# Side-chain changes in a minibinder against an Aspergillus DUF262 protein

The starting design was a 69-residue minibinder with two helices, and it had no reliably predicted position on its target, a DUF262 domain-containing protein from Aspergillus. Every structure and binding verdict here was computed rather than measured.

Target sequence: MRGGRMWRRSARCIHQFGWKRPQCHCKSKEQTMSYYLSMVISGEGKDPRHRSHWAFAIHQPAQVIGDLLHVRPIDLGRLWYEFEHRSDSDLILVDAIGLAKIADLDGSQRLQAISVIRDETAPKDGVRRCQDWVFSALIALEVEELVPAGTSELWKGLMGRTATEVEKVVGPEWTSFRGCQSSLR

Starting binder: MFGLRRASARGFKDLEELRQEYRRERESIRAALRNGEISEAKAEKLLRRLRLEFFYIKRDIRERERAAQ

The two are predicted to dock like this:
């Protein structure tokens, strides 16, 4: 038997290196696959008038391609937003700082989470922005038990904080994208 | 009249009862919108209020449960 040393992966960039989309030929395998529901944080958000962008991601562990679900502005002067769902999307958004894991989902819970998030009306009241919409969606997800109890309280407390502050609170569930953007831009 | 009929954690046995009442009230608001009884702006305001009611009552139920441990 060979007792080689355990190789440690670099933690600097997680979206590299021949990640392949699995092809599943069995419906029961898809329904039992593990997914993460995560929050992708873009922009540092130091200026309170220009908060970080928050986007939901549903992806398999260690993959940086998956479902992206968020609202994006269609009129910043009015604060009007439109919901966008992108399948098989690169989760490293422009100015992405990192990703915070929120929950583990199975395949049926993934589909339910997508439906719940899609049903949250995008902001068009001239007051709410993307983080407000995310908070409302987290409440809806918590009602359906798709995220841990207390998730909506945690993220409400993070609204308006910098990505650095969010990273500190999230702790071990944080994955940093710092350093990955410079090689791709 | 829209909203959770019981305004406090004392009115709910547990979180499941709260969730059931929340889902029922959410559908009532959505039905009123579909039927033209309220505007989109009104429905959005009512749904936001309902989510906040759920959020705060849920926190109070959880605190009650911890205190009773």
């Amino acid at each position: 038997m060979r007792g080689g040393r355990m190789w440690r992966r670099s933690a600097r960039c997680i979206h590299q290196f021949g990640w392949k989309r699995p092809q599943c030929h069995c419906k029961s395998k898809e329904q039992t696959m593990s997914y993460y529901l995560s929050m992708v944080i873009s922009g540092e958000g130091k200026d309170p008038r220009h908060r970080s962008h928050w986007a939901f991601a549903i992806h398999q562990p260690a993959q940086v391609i998956g479902d992206l679900l968020h609202v994006r502005p269609i009129d910043l002067g009015r604060l009007w937003y439109e919901f966008e769902h992108r399948s098989d999307s690169d989760l490293i958004l422009v100015d992405a700082i990192g990703l915070a894991k929120i929950a583990d989902l199975d395949g049926s819970q993934r589909l339910q989470a997508i439906s719940v998030i899609r049903d949250e009306t995008a902001p068009k009241d001239g007051v709410r922005r993307c983080q407000d919409w995310v908070f409302s969606a987290l409440i809806a997800l918590e009602v359906e038990e798709l995220v841990p109890a207390g998730t909506s309280e945690l993220w409400k407390g993070l609204m308006g904080r910098t990505a650095t502050e969010v990273e500190k609170v999230v702790g071990p569930e944080w994955t940093s994208f710092r350093g990955c953007q410079s090689s791709l831009r | 009249m829209f909203g959770l009929r019981r305004a406090s954690a004392r009115g709910f046995k547990d979180l499941e009862e709260l969730r059931q009442e929340y889902r029922r009230e959410r559908e009532s608001i959505r039905a009123a919108l579909r039927n033209g009884e309220i505007s989109e702006a009104k429905a959005e305001k009512l749904l936001r209020r309902l989510r906040l009611e759920f959020f705060y009552i849920k926190r109070d139920i959880r605190e009650r449960e911890r205190a009773a441990q």

Each trial changed the best design so far, called the reference, and was compared with it. Target residues are always marked as such; all others belong to the binder.

## 1. F55→R

Of the starting design and the F55→R variant, the better predicted binder was the starting design. The change replaced an aromatic ring on helix 2 with a flexible, positively charged side chain. Neither design could be placed reliably on the target, so contacts could not explain the decline.

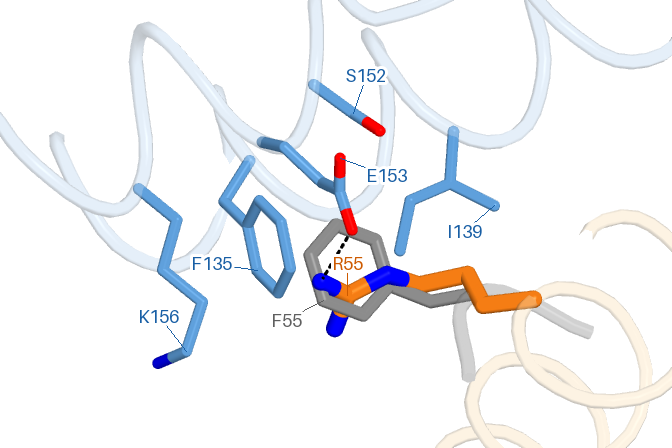
F55→R, with the old side chain gray, the new one orange, and target F135, I139, S152, E153 and K156 blue. These views use one predicted model apiece and draw its polar contacts as dashes; the text goes by what most predictions agree on, which may be fewer bonds.

## 2. R48→Q/L52→M

Bearing R48→Q/L52→M on helix 2, the binder was predicted to bind far more strongly. It now settled into a defined position, with M52 resting against target F135 and Q48 grazing target R128.

Flexible methionine can fit closely against an aromatic ring, and neutral glutamine may have relieved repulsion between arginines. The trial did not separate these possibilities. Both changes entered the reference.

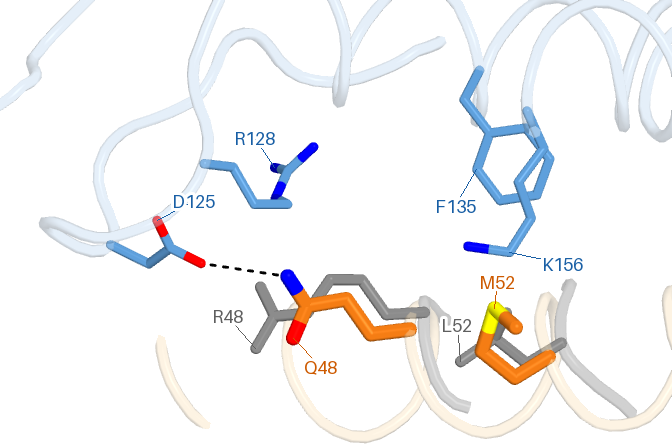
R48→Q/L52→M, shown with target D125, R128, F135 and K156.

## 3. R26→K/F55→L

The computed effect of R26→K/F55→L was unfavorable for binding. On helix 1, R26 had formed a salt bridge with target E144, whereas lysine found no lasting partner. F55 had lain against target F135, S152, E153 and K156; leucine met target E142 and V143 instead.

The whole binder shifted, and R19 lost its packing against target V143 and E145. New contacts, including a salt bridge from K58 to target E145, apparently did not compensate. The reference stayed.

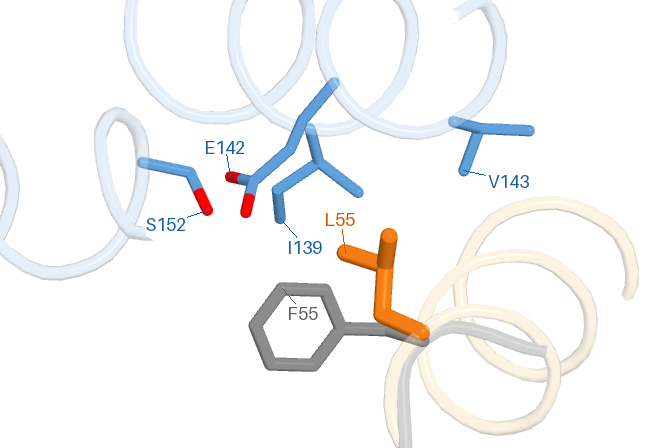
F55→L, with the old binder laid onto the new pose, beside target I139, E142, V143 and S152.

## 4. K58→R

For K58→R, the predicted binding verdict was unfavorable. Arginine preserved this helix 2 position's salt bridges to target E142 and E153, but lost the hydrogen bond to target S152, which also fell out of contact with F55. Since the charge was unchanged, the bulkier tip probably fitted less well. Lysine was retained.

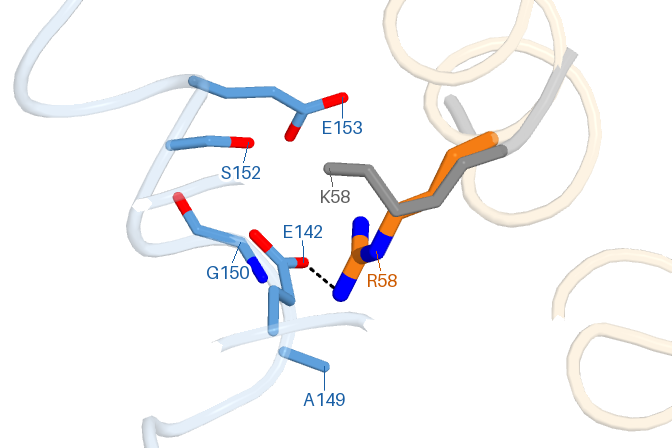
K58→R among target E142, A149, G150, S152 and E153.

## 5. E40→G

Given E40→G, binding was expected to be essentially unaltered. E40, on helix 2, had only brushed target K124, and glycine made no persistent contact. Opposite charges so loosely associated probably contributed little. The change was not carried forward.

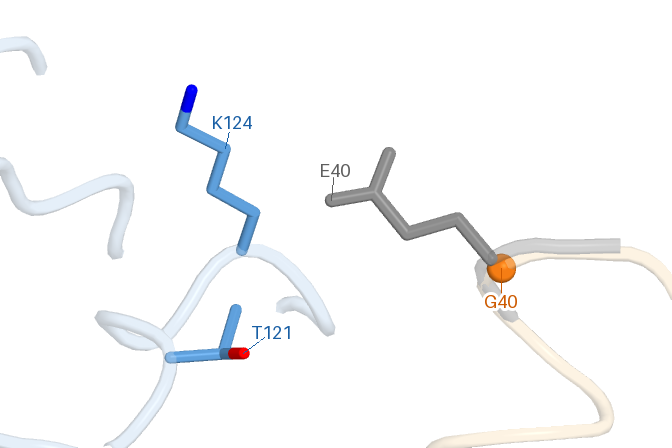
E40→G, shown with target T121 and K124.

## 6. R23→K/R51→E

R23→K/R51→E was predicted to be strongly unfavorable for binding, and the binder could no longer be placed reliably. On helix 1, R23 had packed against target V143, hydrogen-bonded to its backbone and formed a salt bridge with target E144. On helix 2, R51 had paired with target E120 and lain against target S136 and I139.

Lysine may have lacked arginine's reach, while glutamate may have been repelled by target E120. Either could have caused the loss, and neither was kept.

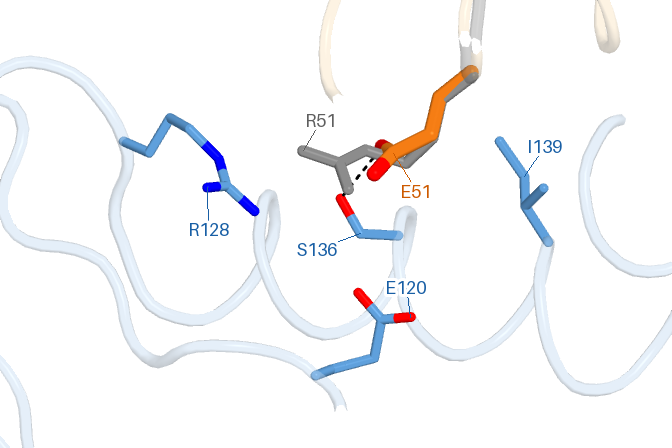
R51→E, shown with target E120, R128, S136 and I139.

## 7. Y22→F

Between the reference and the Y22→F variant, the better predicted binder was the variant, by a wide margin. Tyrosine on helix 1 had touched target V143. Phenylalanine reached target I139 as well, and so did F55.

The only chemical difference was the removal of a hydroxyl group. Burying a hydroxyl without a hydrogen-bond partner is costly, so the plain ring probably suited this nonpolar patch better. F22 joined the reference.

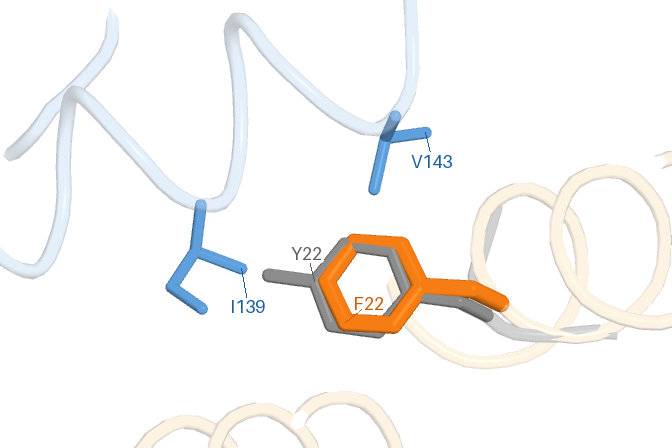
Y22→F beside target I139 and V143.

## 8. R19→M/K58→R

With R19→M/K58→R, the binder was modelled as binding far less strongly. On helix 1, methionine preserved R19's packing against target V143 and E145, but could not form its salt bridge to the latter. R58 still paired with target E142 and E153 and gained a hydrogen bond to target S152.

Elsewhere, packing was lost between M52 and target F135, F55 and target S152, and R59 and target E153. Both R58 variants thus disturbed F55, suggesting a problem of shape, although the missing charge at position 19 may also have mattered. The reference stood.

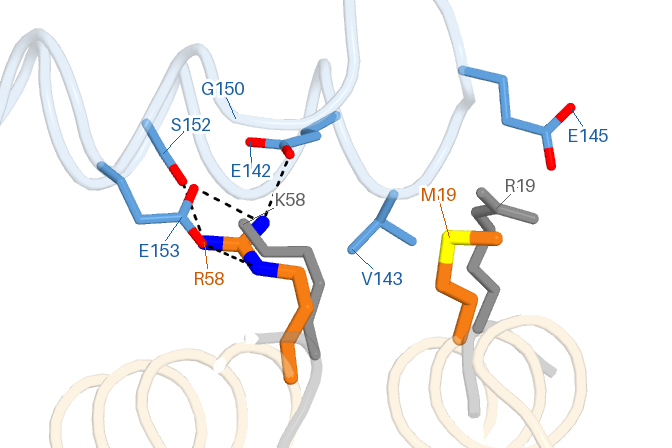
R19→M/K58→R, shown with target E142, V143, E145, G150, S152 and E153.

## 9. R19→A/R59→N

The predicted effect of R19→A/R59→N on binding was strongly unfavorable. Alanine scarcely reached target V143 and lost target E145 altogether, while N59 on helix 2 only skimmed target E153, against which arginine had packed. F22 and F55 also lost contact with target I139.

The long basic side chains may therefore have helped hold the aromatic rings against the hydrophobic patch. Neither change was adopted.

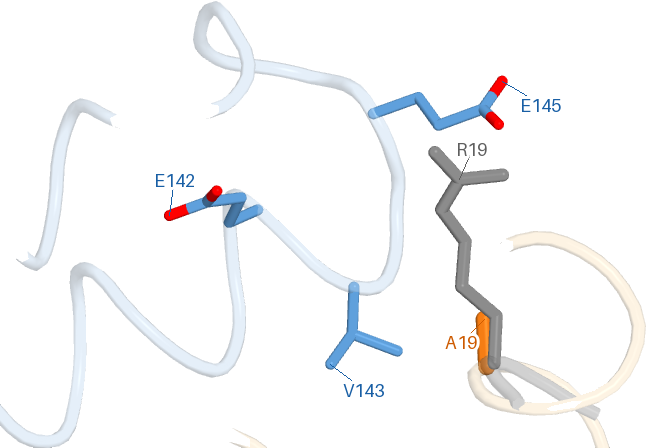
R19→A, shown with target E142, V143 and E145.

## 10. R26→K

For R26→K alone, the computed verdict on binding was strongly unfavorable. Lysine paired with target E120 instead of target E144, and R30 switched from target E120 to target D119.

Salt bridges survived, but with different partners. Both K26 variants lost this position's link to target E144, suggesting that this particular pairing mattered and needed arginine's length or broad tip. R26 stayed.

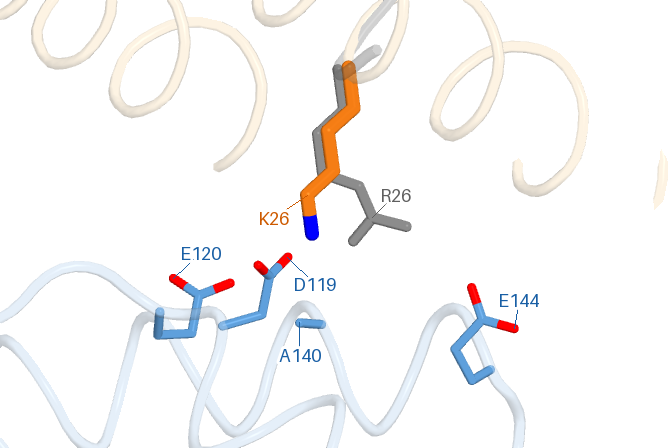
R26→K among target D119, E120, A140 and E144.

## 11. R19→Y/R30→Y

Given R19→Y/R30→Y on helix 1, binding was expected to be greatly diminished. Y19 still lay against target V143 and E145 and added a hydrogen bond to target E142, but the salt bridge to target E145 disappeared. Y30 offered nothing in place of R30's pairing with target E120.

R23 also lost its salt bridge to target E144, and F55 left target I139. Neutral rings seemed poor substitutes for positive charges on this acidic surface, and the reference was retained.

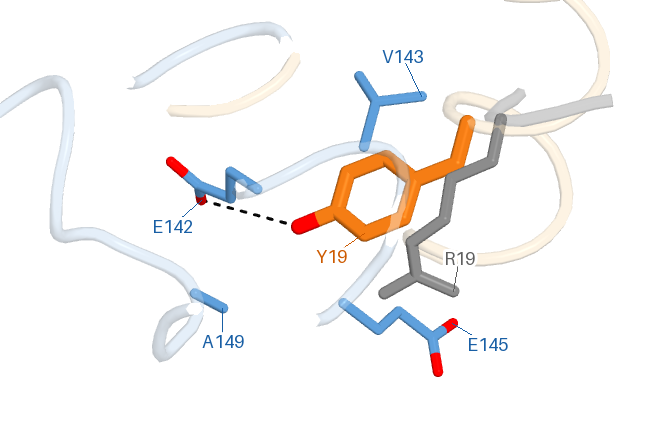
R19→Y, shown with target E142, V143, E145 and A149.

## 12. S8→A/Q48→R

S8→A/Q48→R was computed to be highly unfavorable for binding. Position 8, in a loop, had no stable contact before or after. Q48 had none in this reference either, but the restored arginine pressed against the similarly charged target R128. F22 lost target I139, and R30 lost its salt bridge to target E120.

Repulsion at position 48 would fit both this result and trial 2, though neither tested that position alone. Both changes were dropped.

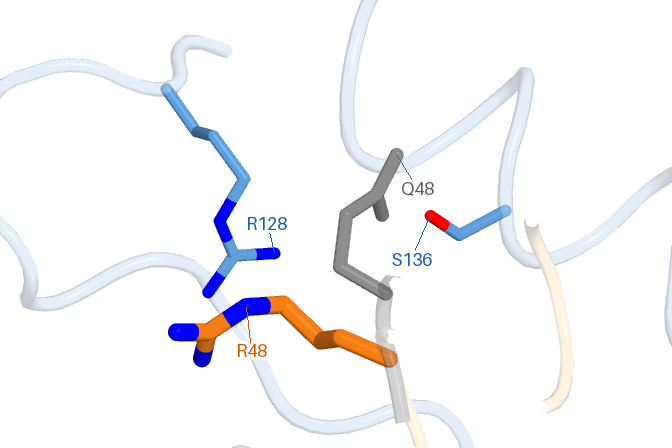
Q48→R beside target R128 and S136.

## 13. L47→H/R51→L

Of the reference and the L47→H/R51→L variant, the better predicted binder was the variant. On helix 2, L47 had made no sustained contact, whereas histidine hydrogen-bonded to target E120. L51 preserved the packing against target S136 and I139, giving up the salt bridge to target E120 but removing a positive charge near target R128.

Q48 gained hydrogen bonds to target E120 and S136. Together, these gains apparently outweighed several costs, including the loss of F22's contact with target I139 and R30's with target E120. The pair entered the reference, with their separate contributions unknown.

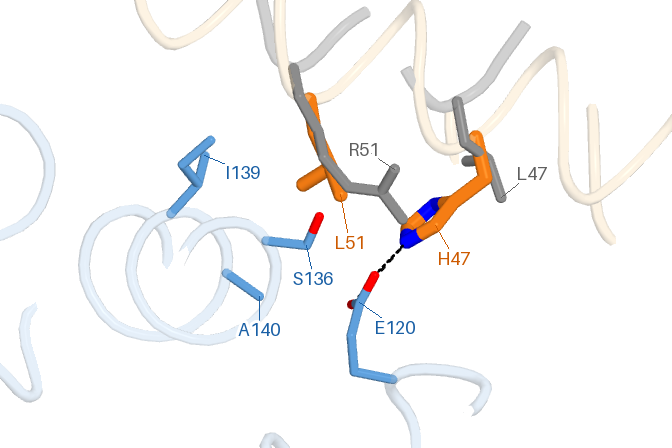
L47→H/R51→L, shown with target E120, S136, I139 and A140.

## 14. E44→N/R66→A

Bearing E44→N/R66→A on helix 2, the binder was predicted to bind about as strongly as before. Asparagine still touched target T121 but lost E44's hydrogen bond to it and the salt bridge to target R128. It also removed a negative charge near target E120, which may have offset those losses. Position 66 had no lasting contact in either form. The reference was unchanged.

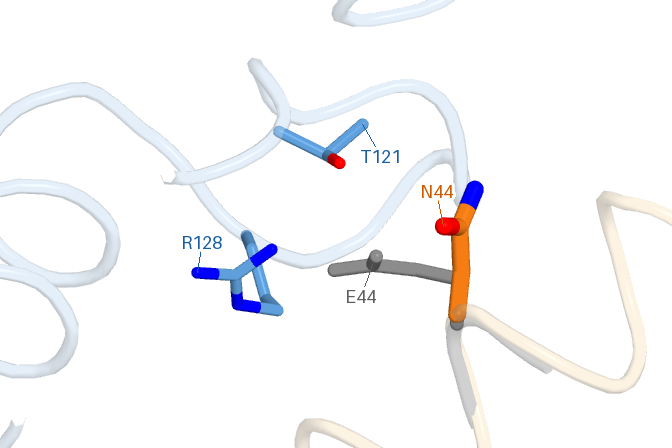
E44→N beside target T121 and R128.

## 15. R10→A/K42→E

The modelled effect of R10→A/K42→E was neutral for binding. Neither position 10, in a loop, nor position 42, on helix 2, engaged the target steadily before or after, which probably explained their tolerance of altered charge. E44 lost its packing against target T121 at no evident cost. The changes were not kept.

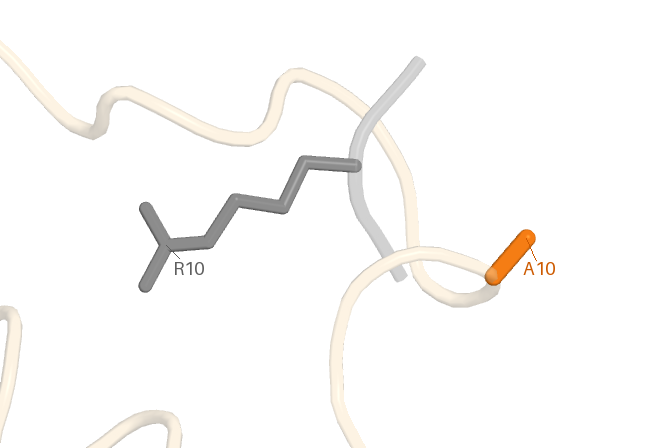
R10→A, with the old binder laid onto the new pose and no target residue close enough to draw.

## 16. R24→E/F55→L

For R24→E/F55→L, the predicted binding verdict was strongly unfavorable. Position 24, on helix 1, had no stable target contact in either design. L55 retained target F135 and I139 but no longer reached target S152, E153 or K156. Hydrogen bonds from E44 to target T121 and from Q48 to target E120 also vanished.

Leucine was probably too small to replace the ring, although a longer-range effect of the charge reversal could not be excluded. The reference stayed.

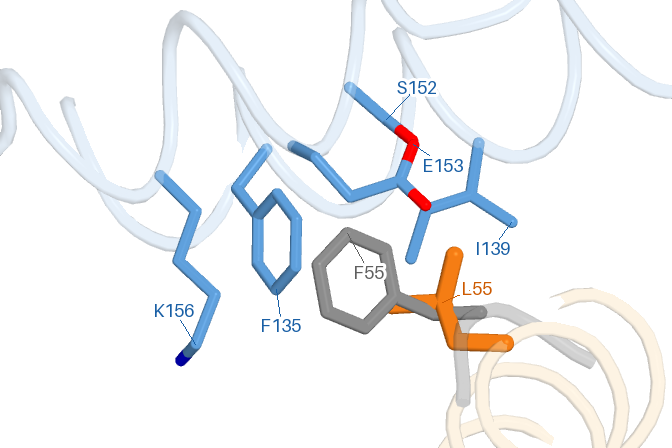
F55→L among target F135, I139, S152, E153 and K156.

## 17. R19→E/H47→K

Given R19→E/H47→K, binding was expected to be sharply diminished, and the binder's placement became uncertain. R19 had paired with target E145, so glutamate there plausibly turned attraction into repulsion. Lysine may also have failed to reproduce H47's hydrogen bond to target E120. With no dependable structure, neither idea could be checked, and neither change was kept.

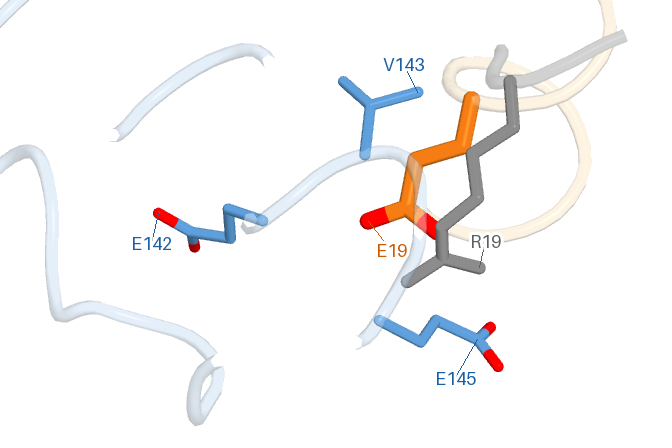
R19→E, shown with target E142, V143 and E145.

## The final design and what the target favored

The best design was that of trial 13: MFGLRRASARGFKDLEELRQEFRRERESIRAALRNGEISEAKAEKLHQRLLMEFFYIKRDIRERERAAQ

It carried Y22→F/L47→H/R48→Q/R51→L/L52→M, had a confidently modelled interface, and was predicted to bind far better than the starting design.

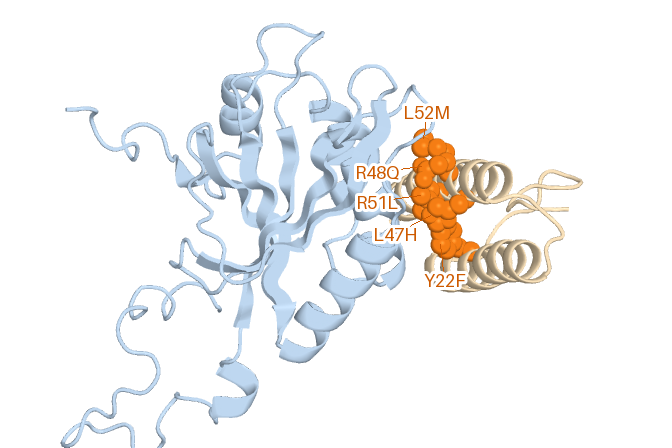
The final complex, with the target pale blue, the binder pale orange, and side chains that differ from the start as orange spheres.

The predictions favored a nonpolar center, with F22, L51, M52, F54 and F55 covering target F135, I139 and V143. Phenylalanine was much preferred to tyrosine at position 22, and every variant that replaced F55 fared worse. L51 and M52 were each supported only as part of a pair, and F54 was never varied.

Around that center, the favored design set basic side chains against acidic ones: R19 with target E145, R23 and R26 with target E144, K58 with target E142 and E153, and R59 and the untested R62 beside target E153. Near target E120 and S136, it used the polar hydrogen-bonding side chains H47 and Q48.

The predictions argued against removing the positive charge at position 19 or placing arginine at position 48 beside target R128, although both lessons came from paired changes. They also argued against treating lysine and arginine as interchangeable: single changes favored arginine at position 26 and lysine at position 58.